The target is a DUF1273 family protein from Bacteroidales, or possibly one domain of it. The binding site is a mostly helical surface where hydrophobic patches lie among charged side chains.

Target sequence: MYNKNVAITGSTIEKTTKYDQFREDKIRMELYRIILPLYNEGYRTFTCNPHSYIGLLGADTIVMLREAGKCPEIILSVAIPETAFPADTDKVYCALYDDLIKQADNKKILPEKEFFGNALVGGHIICYYDDFSTEMQQICASGTPYTNIRKMI

Starting binder, a 76-residue minibinder: MTIEDYFELLEDLREEYEEVKAAGGSEEELEEIKEEILDVIEDTLEFYEENKDKLPDPDATLFMIVMEARNWKVIY

Predicted starting complex, target first:
Amino acid sequence: MYNKNVAITGSTIEKTTKYDQFREDKIRMELYRIILPLYNEGYRTFTCNPHSYIGLLGADTIVMLREAGKCPEIILSVAIPETAFPADTDKVYCALYDDLIKQADNKKILPEKEFFGNALVGGHIICYYDDFSTEMQQICASGTPYTNIRKMI
Amino acid sequence: MTIEDYFELLEDLREEYEEVKAAGGSEEELEEIKEEILDVIEDTLEFYEENKDKLPDPDATLFMIVMEARNWKVIY
């Protein structure tokens, strides 16, 4: 059994981003296709940054895996940045955020830089970053396995 | 009926929900459509359980059914 963490994070949700069910459903299906094989490899703890677009949808995907009766030992951990939730005016994102915080097995306040540093020495990084971003350069240099979902959607 | 027929029915009901909402429908009217949608989701799950051995990807299909349920319970 893997005891290492899988980090789910990416670019922060922009205030102008509007919920789009068809786009979000597609992303959650892709996250399902990434998370399920990692669980089957032995990963159990998935830590999400819920202020990031993919961290929020990744947490939702884990809740859905539980509701489907899959991954019975999966652990949802949320690392909540000290800043305000970026999409605080969108009713759908706020409802999703509040629900995911309630559903998490673990939650803690953790600055984004500390979360990211922990991810670089973890077991796997599921992320959404631009190819030329500082974050992707650091992830590539870290040697930690990763899946950048931006290339998939 | 096929699994695809159930998903098409759910899409049709979602469109009805959005039309009623756009026309200024009451919360009671919207809740009735939502209850019908949740009933259809249960029927879809029942069909899935009876027919999953015949589906090309049963685990993905189950996840899609759960995603529909979660959309309607949390988002709508």
């Amino acid at each position: 059994m893997y005891n290492k963490n899988v980090a789910i994070t990416g670019s922060t949700i922009e205030k102008t981003t509007k919920y789009d069910q068809f786009r979000e459903d597609k992303i959650r299906m892709e996250l399902y296709r990434i998370i399920l094989p990692l669980y089957n490899e032995g990963y159990r703890t998935f830590t999400c940054n819920p202020h990031s677009y993919i961290g929020l949808l990744g947490a939702d995907t884990i809740v859905m895996l539980r509701e489907a009766g899959k991954c019975p030992e999966i652990i949802l951990s949320v690392a909540i940045p000290e800043t305000a939730f970026p999409a605080d005016t969108d009713k759908v994102y706020c409802a999703l955020y509040d629900d995911l915080i309630k559903q998490a097995d673990n939650k803690k306040i953790l600055p984004e830089k500390e979360f990211f540093g922990n991810a670089l020495v973890g077991g796997h990084i599921i992320c959404y970053y631009d190819d030329f971003s500082t974050e992707m350069q650091q992830i590539c240099a870290s040697g930690t396995p990763y899946t950048n979902i931006r290339k998939m959607i | 009926m096929t699994i695809e027929d159930y998903f098409e029915l759910l899409e049709d009901l979602r469109e009805e929900y959005e039309e009623v909402k756009a026309a200024g429908g009451s919360e009671e009217e919207l809740e009735e459509i939502k209850e019908e949608i949740l009933d259809v989701i249960e029927d879809t799950l029942e069909f899935y359980e009876e027919n999953k051995d015949k589906l090309p990807d049963p685990d993905a299909t189950l996840f899609m059914i759960v995603m529909e349920a979660r959309n309607w319970k949390v988002i709508y």

On the target, M29, Y32, M64 and L65 form one hydrophobic patch and Y19, V92 and L96 another, with the acidic D25, D60, E67 and D99 also in the site. The binder meets this surface mainly with its third helix. All structures and binding effects here come from computer prediction, and none is an experimental result. Each variant is built on and compared with the parent sequence, the best design up to that point. Swap positions always refer to the binder.

What happens with R to H at position 14, where the arginine in the first helix only grazes target Q21? The prediction is essentially unchanged, and the parent stays. Histidine grazes Q21 too, so this position probably contributes little at this stage.

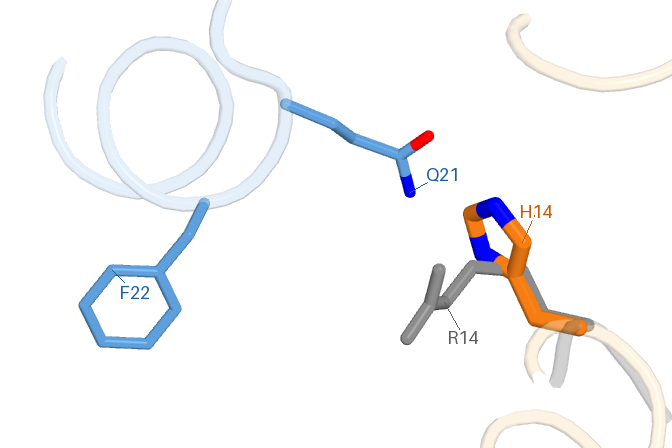
R to H at position 14 near target Q21 and F22, with the old side chain gray, the new one orange and target residues blue. Throughout, dashed lines are the polar contacts of just the one model drawn; the text goes by what most predictions agree on, which may be fewer bonds.

How does R to L at position 70 fare? The arginine forms salt bridges with target D60, E67 and D99 and rests against V63 and M64. The variant is predicted to bind far worse, with no reliable placement on the target. Leucine can offer hydrophobic contact but no charge, which suggests that pairing with this acidic cluster anchors the binder.

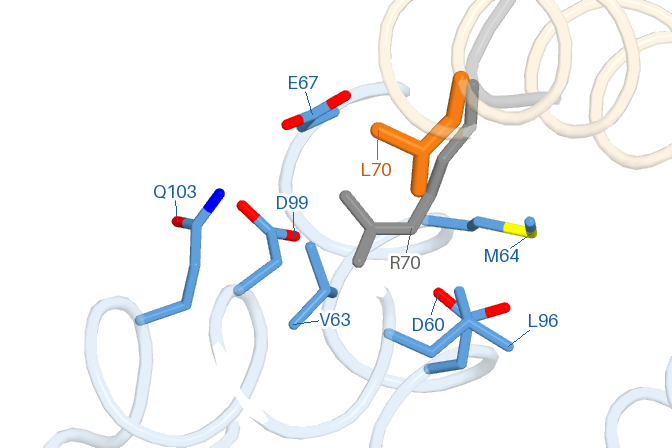
R to L at position 70, with target D60, M64, E67 and D99.

What about K to R at position 73 together with I to L at position 75? The lysine has no lasting target contact, while the isoleucine lies against target Y19 and V92. This pair comes out ahead in the prediction and becomes the parent. R73 forms a salt bridge with target E67, and L75 adds target L96 to its neighbors. Either swap could be responsible.

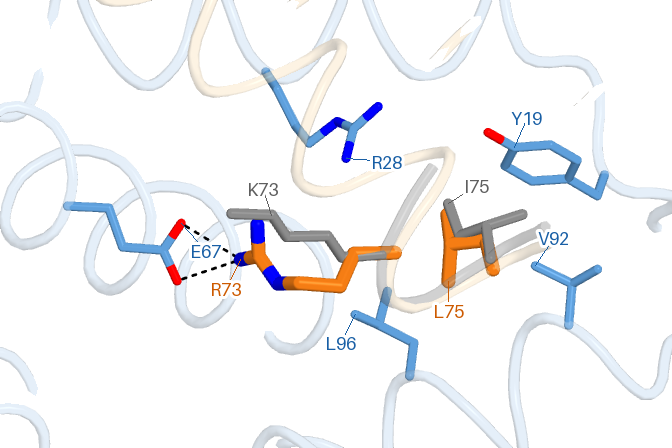
I to L at position 75 and K to R at position 73, with target Y19, E67, V92 and L96.

Does L to M at position 75 matter, given that leucine already touches target Y19, V92 and L96? The variant is predicted to bind better, and methionine is carried forward. It touches the same residues, while binder E68 gains a hydrogen bond to target Q21 and binder V74 reaches target L96. The flexible side chain may let the helix settle slightly differently.

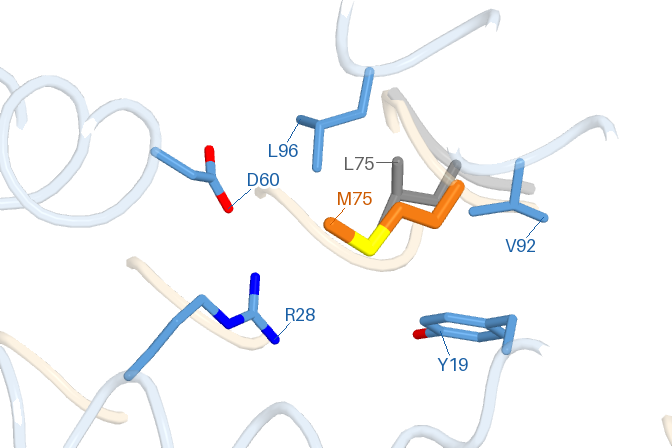
L to M at position 75, with target Y19, V92 and L96.

What follows from V to N at position 66, M to F at position 75 and Y to N at position 76? The valine sits against target M64, E67 and A68, the methionine against Y19, V92 and L96, and the tyrosine against Y19, with a hydrogen bond to Q21. The variant falls far behind in the prediction. F75 keeps methionine's partners, but N66 hardly reaches the target and N76 loses steady contact. Lost packing is a plausible cause, though no single swap can be blamed.

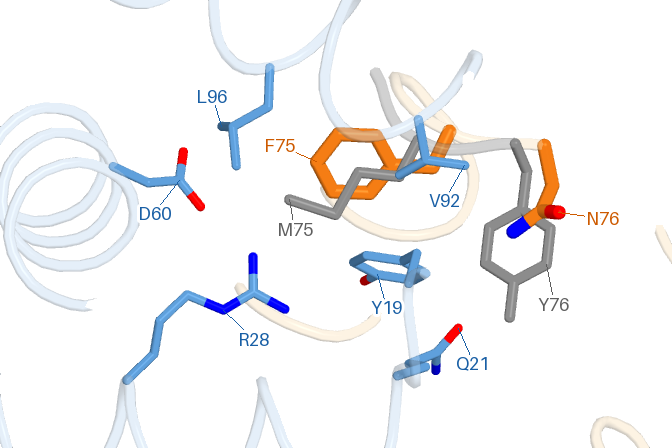
M to F at position 75 and Y to N at position 76, with target Y19, Q21, V92 and L96.

How does the binder respond to R to K at position 14, A to P at position 60 and R to L at position 70? R14 now rests on target Q21, A60 skims target Y32, and R70 pairs with the acidic cluster. Predicted binding is far worse, and the model finds no dependable pose. The swap at 70 did this alone earlier and may suffice, although proline can also disturb a helix.

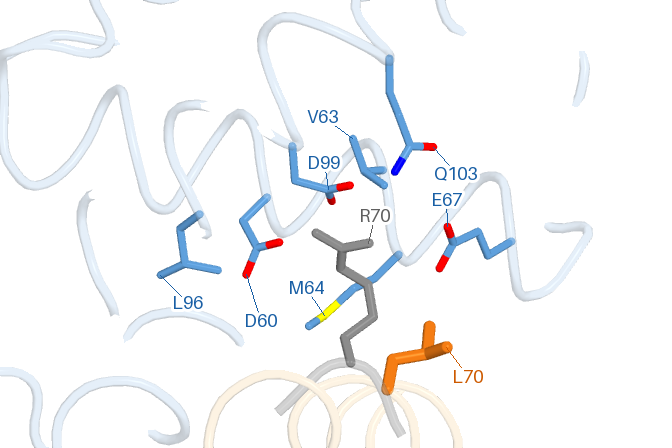
R to L at position 70, with target D60, V63, E67 and D99.

What of F to W at position 63, M to E at position 64 and R to A at position 70? The phenylalanine nestles among target M29, Y32, T61, M64 and L65, the methionine touches target M29, and the arginine holds its salt bridges. This variant comes out far behind in the prediction, its position on the target uncertain. Losing the arginine is again a likely cause, so the bulkier ring and the new charge cannot be judged separately.

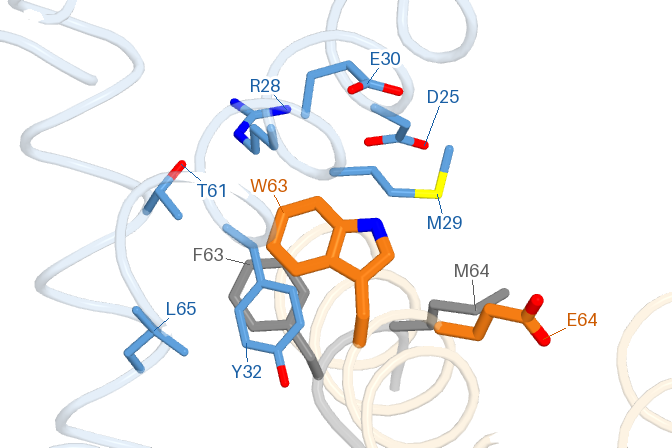
F to W at position 63 and M to E at position 64, with target M29, Y32, T61 and L65.

Where do I to S at position 41 and L to I at position 62 lead? I41, in the second helix, has no steady target contact, and L62 touches target A68. The variant is predicted to bind worse. I62 still meets A68 and S41 stays off the target, while binder R70 loses its packing against target E67. Serine might weaken the binder's own fold, but the contacts leave the cause open.

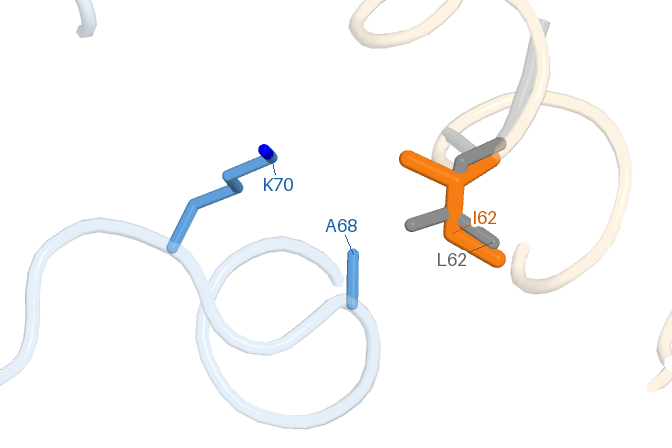
L to I at position 62, with target A68 and K70.

What results from D to E at position 59, L to V at position 62 and M to F at position 75? The aspartate forms a salt bridge with target K70, the leucine meets target A68, and the methionine lies on the Y19 patch. The prediction puts this variant far behind. V62 and F75 keep their partners, but E59 loses the salt bridge, and binder F63 and M67 lose target L65 and M29, respectively. Together the swaps seem to unseat the helix.

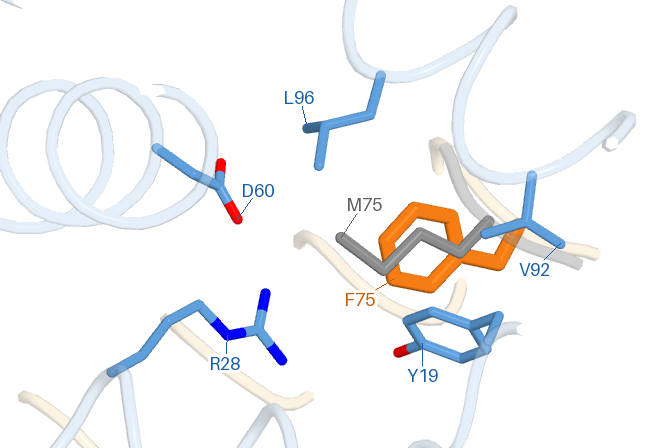
M to F at position 75, with target Y19, V92 and L96.

How do A to G at position 60, W to L at position 72 and M to Y at position 75 combine? A60 and W72 only brush target Y32 and Q21, respectively, while M75 lies against target Y19, V92 and L96. The variant is predicted to bind far worse and cannot be placed with confidence. A ring at 75 may fit poorly, but the other swaps could contribute.

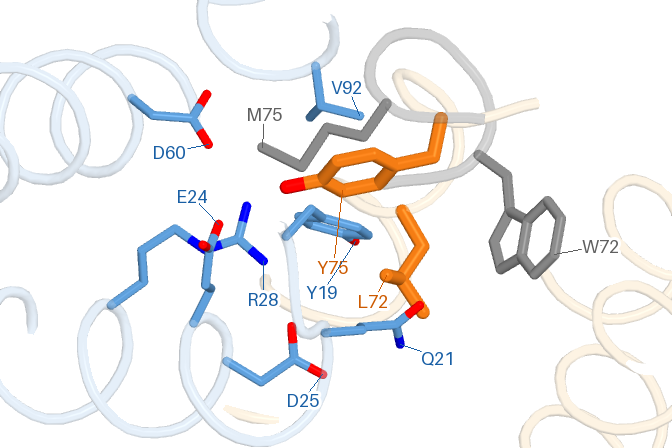
M to Y at position 75 and W to L at position 72, overlaid on the parent's pose, with target Y19, Q21 and V92.

What is the effect of R to F at position 14 with E to W at position 68? Both original residues contact target Q21, the glutamate through a hydrogen bond, though it also sits near the like-charged target D25. The pair comes out behind in the prediction. F14 still touches Q21, W68 scarcely does, and binder M75 loses target Y19 and V92. The added bulk may shift the end of the helix.

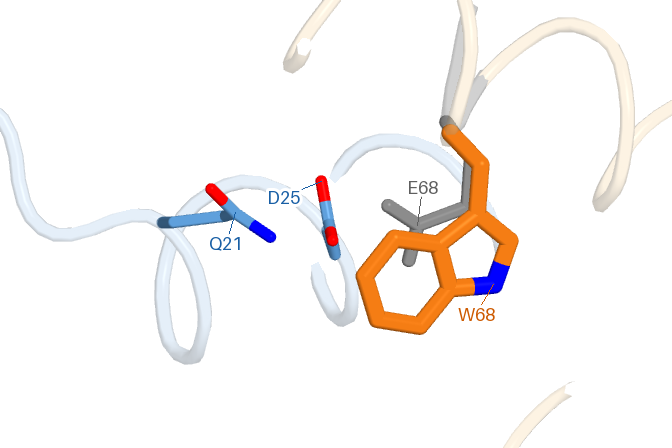
E to W at position 68, with target Q21 and D25.

How about D to E at position 5, which has no steady target contact, and M to L at position 75, on the target's Y19 patch? Predicted binding is worse. E5 stays off the target and L75 keeps the same partners, but the contacts that binder E68 and V74 gained with methionine disappear. This mirrors the earlier swap at 75, making that position the likelier cause.

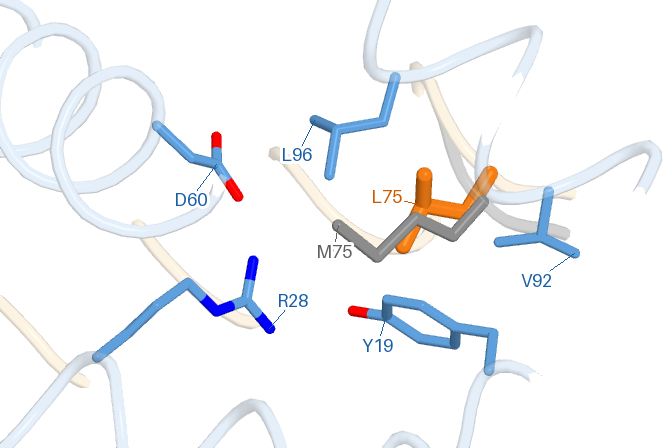
M to L at position 75, with target Y19, V92 and L96.

What comes of V to K at position 66, M to K at position 67 and N to F at position 71? V66 touches target M64, E67 and A68, and M67 spans target D25, R28, M29 and M64. N71 hydrogen-bonds to target D25 and R28. The variant is predicted to bind far worse. K67 gains a salt bridge to D25 but gives up R28 and M29, K66 keeps only A68, and F71 meets target Y19 and Q21 without the hydrogen bonds. The new charge pair apparently cannot repay those losses.

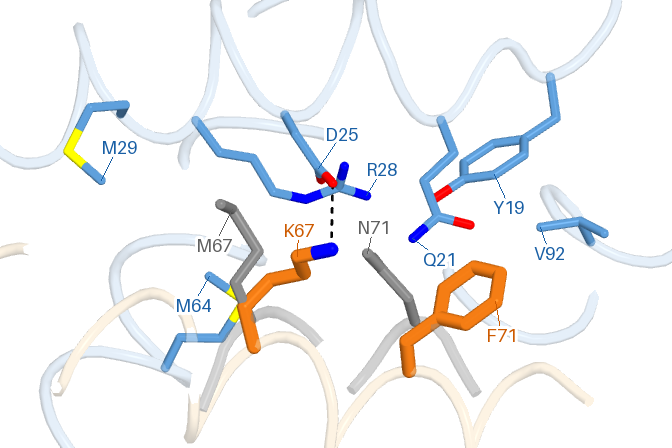
M to K at position 67 and N to F at position 71, with target D25, R28, M29 and M64.

What does L to I at position 62, against target A68, do on its own? It comes out about level in the prediction, and the parent is kept. Isoleucine makes the same contact, which suggests that the earlier loss with this swap owed more to serine at 41.

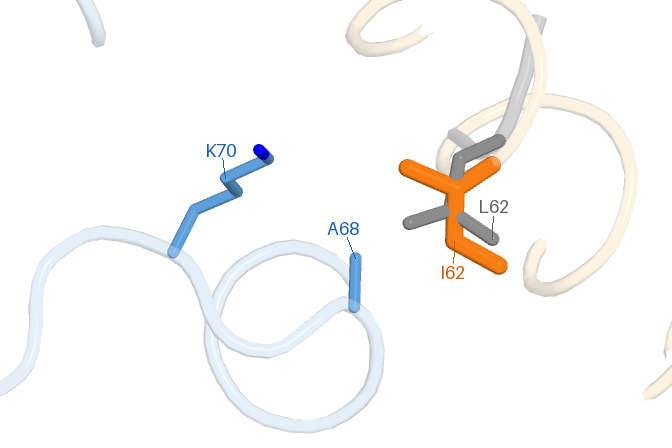
L to I at position 62, beside target A68 and K70.

And W to Y at position 72, where tryptophan only brushes target Q21? The variant is predicted to bind worse. Y72 makes no steady target contact, and binder R70 loses its hold on target V63 and E67. Tryptophan may help position the helix indirectly in this parent.

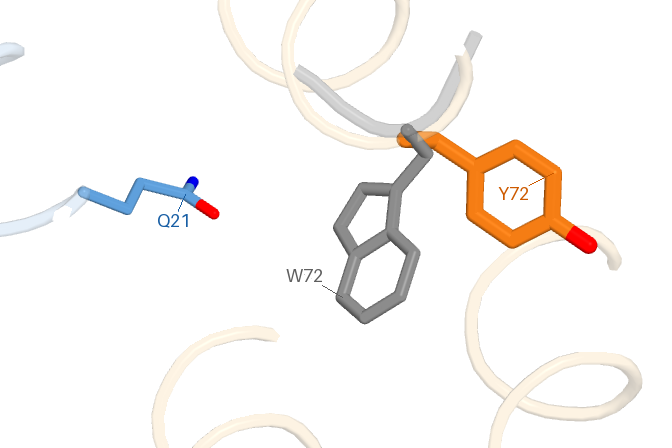
W to Y at position 72, with target Q21.

What happens with E to V at position 68, W to Y at position 72 and M to L at position 75? E68 hydrogen-bonds to target Q21 near the acidic D25, W72 brushes Q21, and M75 touches target Y19, V92 and L96. The combination comes out ahead in the prediction and becomes the parent. V68 only skims D25, Y72 hydrogen-bonds to Q21, and L75 adds target A95. The first helix also engages: binder R14 bonds with target Q21 and D25, and binder E15 meets target F22. Removing the negative charge beside D25 may permit this arrangement, but that swap is not tested alone. The other two swaps each appeared in losing variants, so context seems to matter.

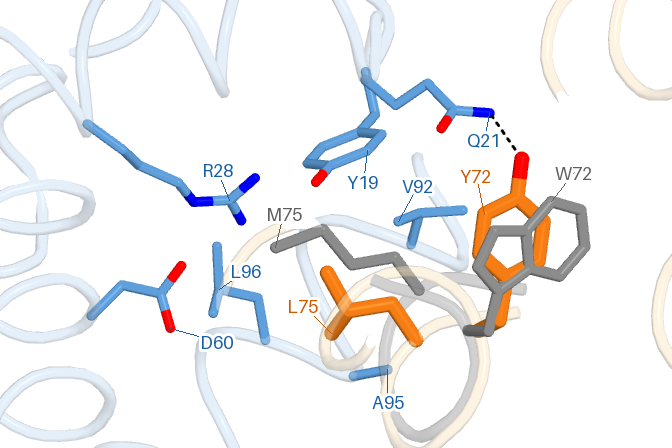
M to L at position 75 and W to Y at position 72, with target Y19, Q21, V92, A95 and L96.

How does L to F at position 75 fare, where leucine lies among target Y19, V92, A95 and L96? It is predicted to bind far worse. F75 loses A95 and L96, and binder R14 and E15 come away from target F22. The rigid ring probably suits this patch poorly, consistent with every other variant that has an aromatic residue here.

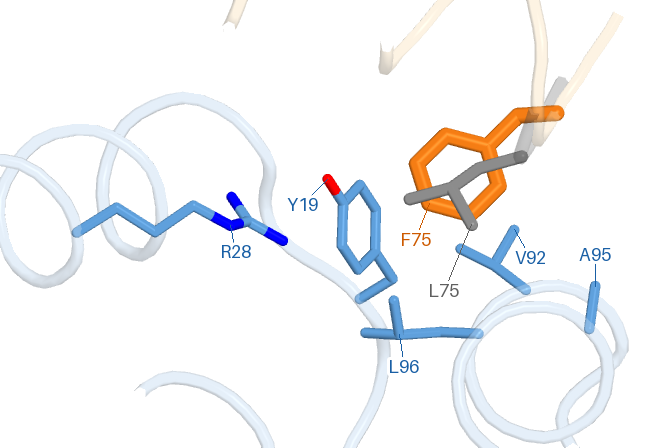
L to F at position 75, with target Y19, V92, A95 and L96.

What about A to G at position 60, where alanine now rests on target Y32? Predicted binding hardly changes, and the parent stays. Glycine barely reaches Y32, so this small contact appears dispensable.

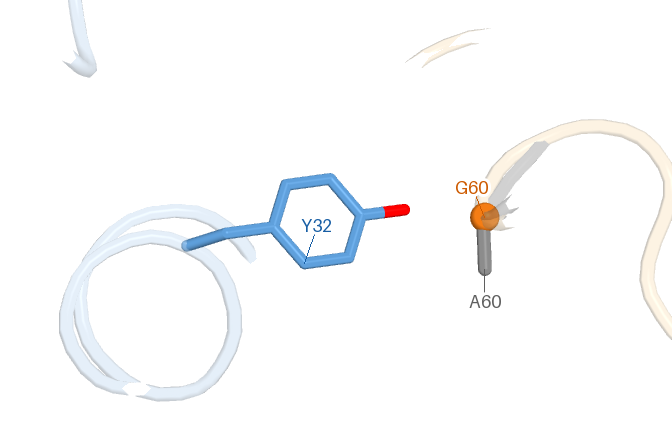
A to G at position 60, with target Y32.

The best design overall carries E to V at position 68, W to Y at position 72, K to R at position 73 and I to L at position 75. It is predicted to bind far better than the starting binder, with a confidently modelled interface.

Final sequence: MTIEDYFELLEDLREEYEEVKAAGGSEEELEEIKEEILDVIEDTLEFYEENKDKLPDPDATLFMIVMVARNYRVLY

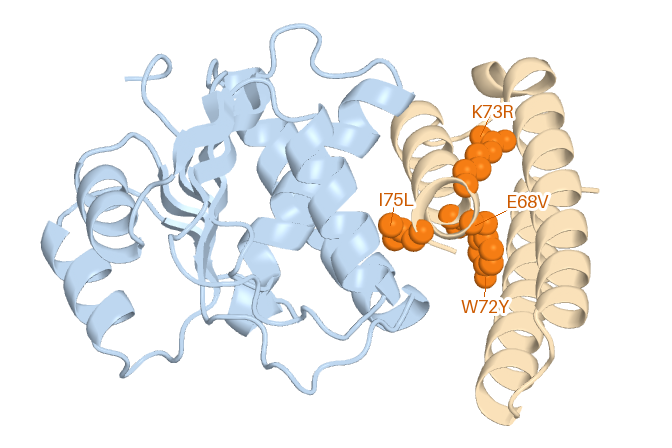
The final complex, with the target pale blue, the binder pale orange and side chains that differ from the start as orange spheres.

Against this target, the predictions most clearly favor arginine at binder position 70, paired with target D60 and D99, and leucine or methionine at 75, on the patch around target Y19, V92 and L96. The best design also keeps hydrophobic F63, V66 and M67 around target M64, N71 hydrogen-bonded to target D25 and R28, and D59 paired with target K70, although these were changed only in combinations. Valine at 68 with tyrosine at 72 is favored as part of a set, in which binder R14 reaches target Q21 and D25. Positions 60 and 62 tolerate glycine and isoleucine, respectively. The predictions argue against removing the charge at 70, placing an aromatic ring at 75, or trading the central hydrophobic contacts for polar or charged side chains.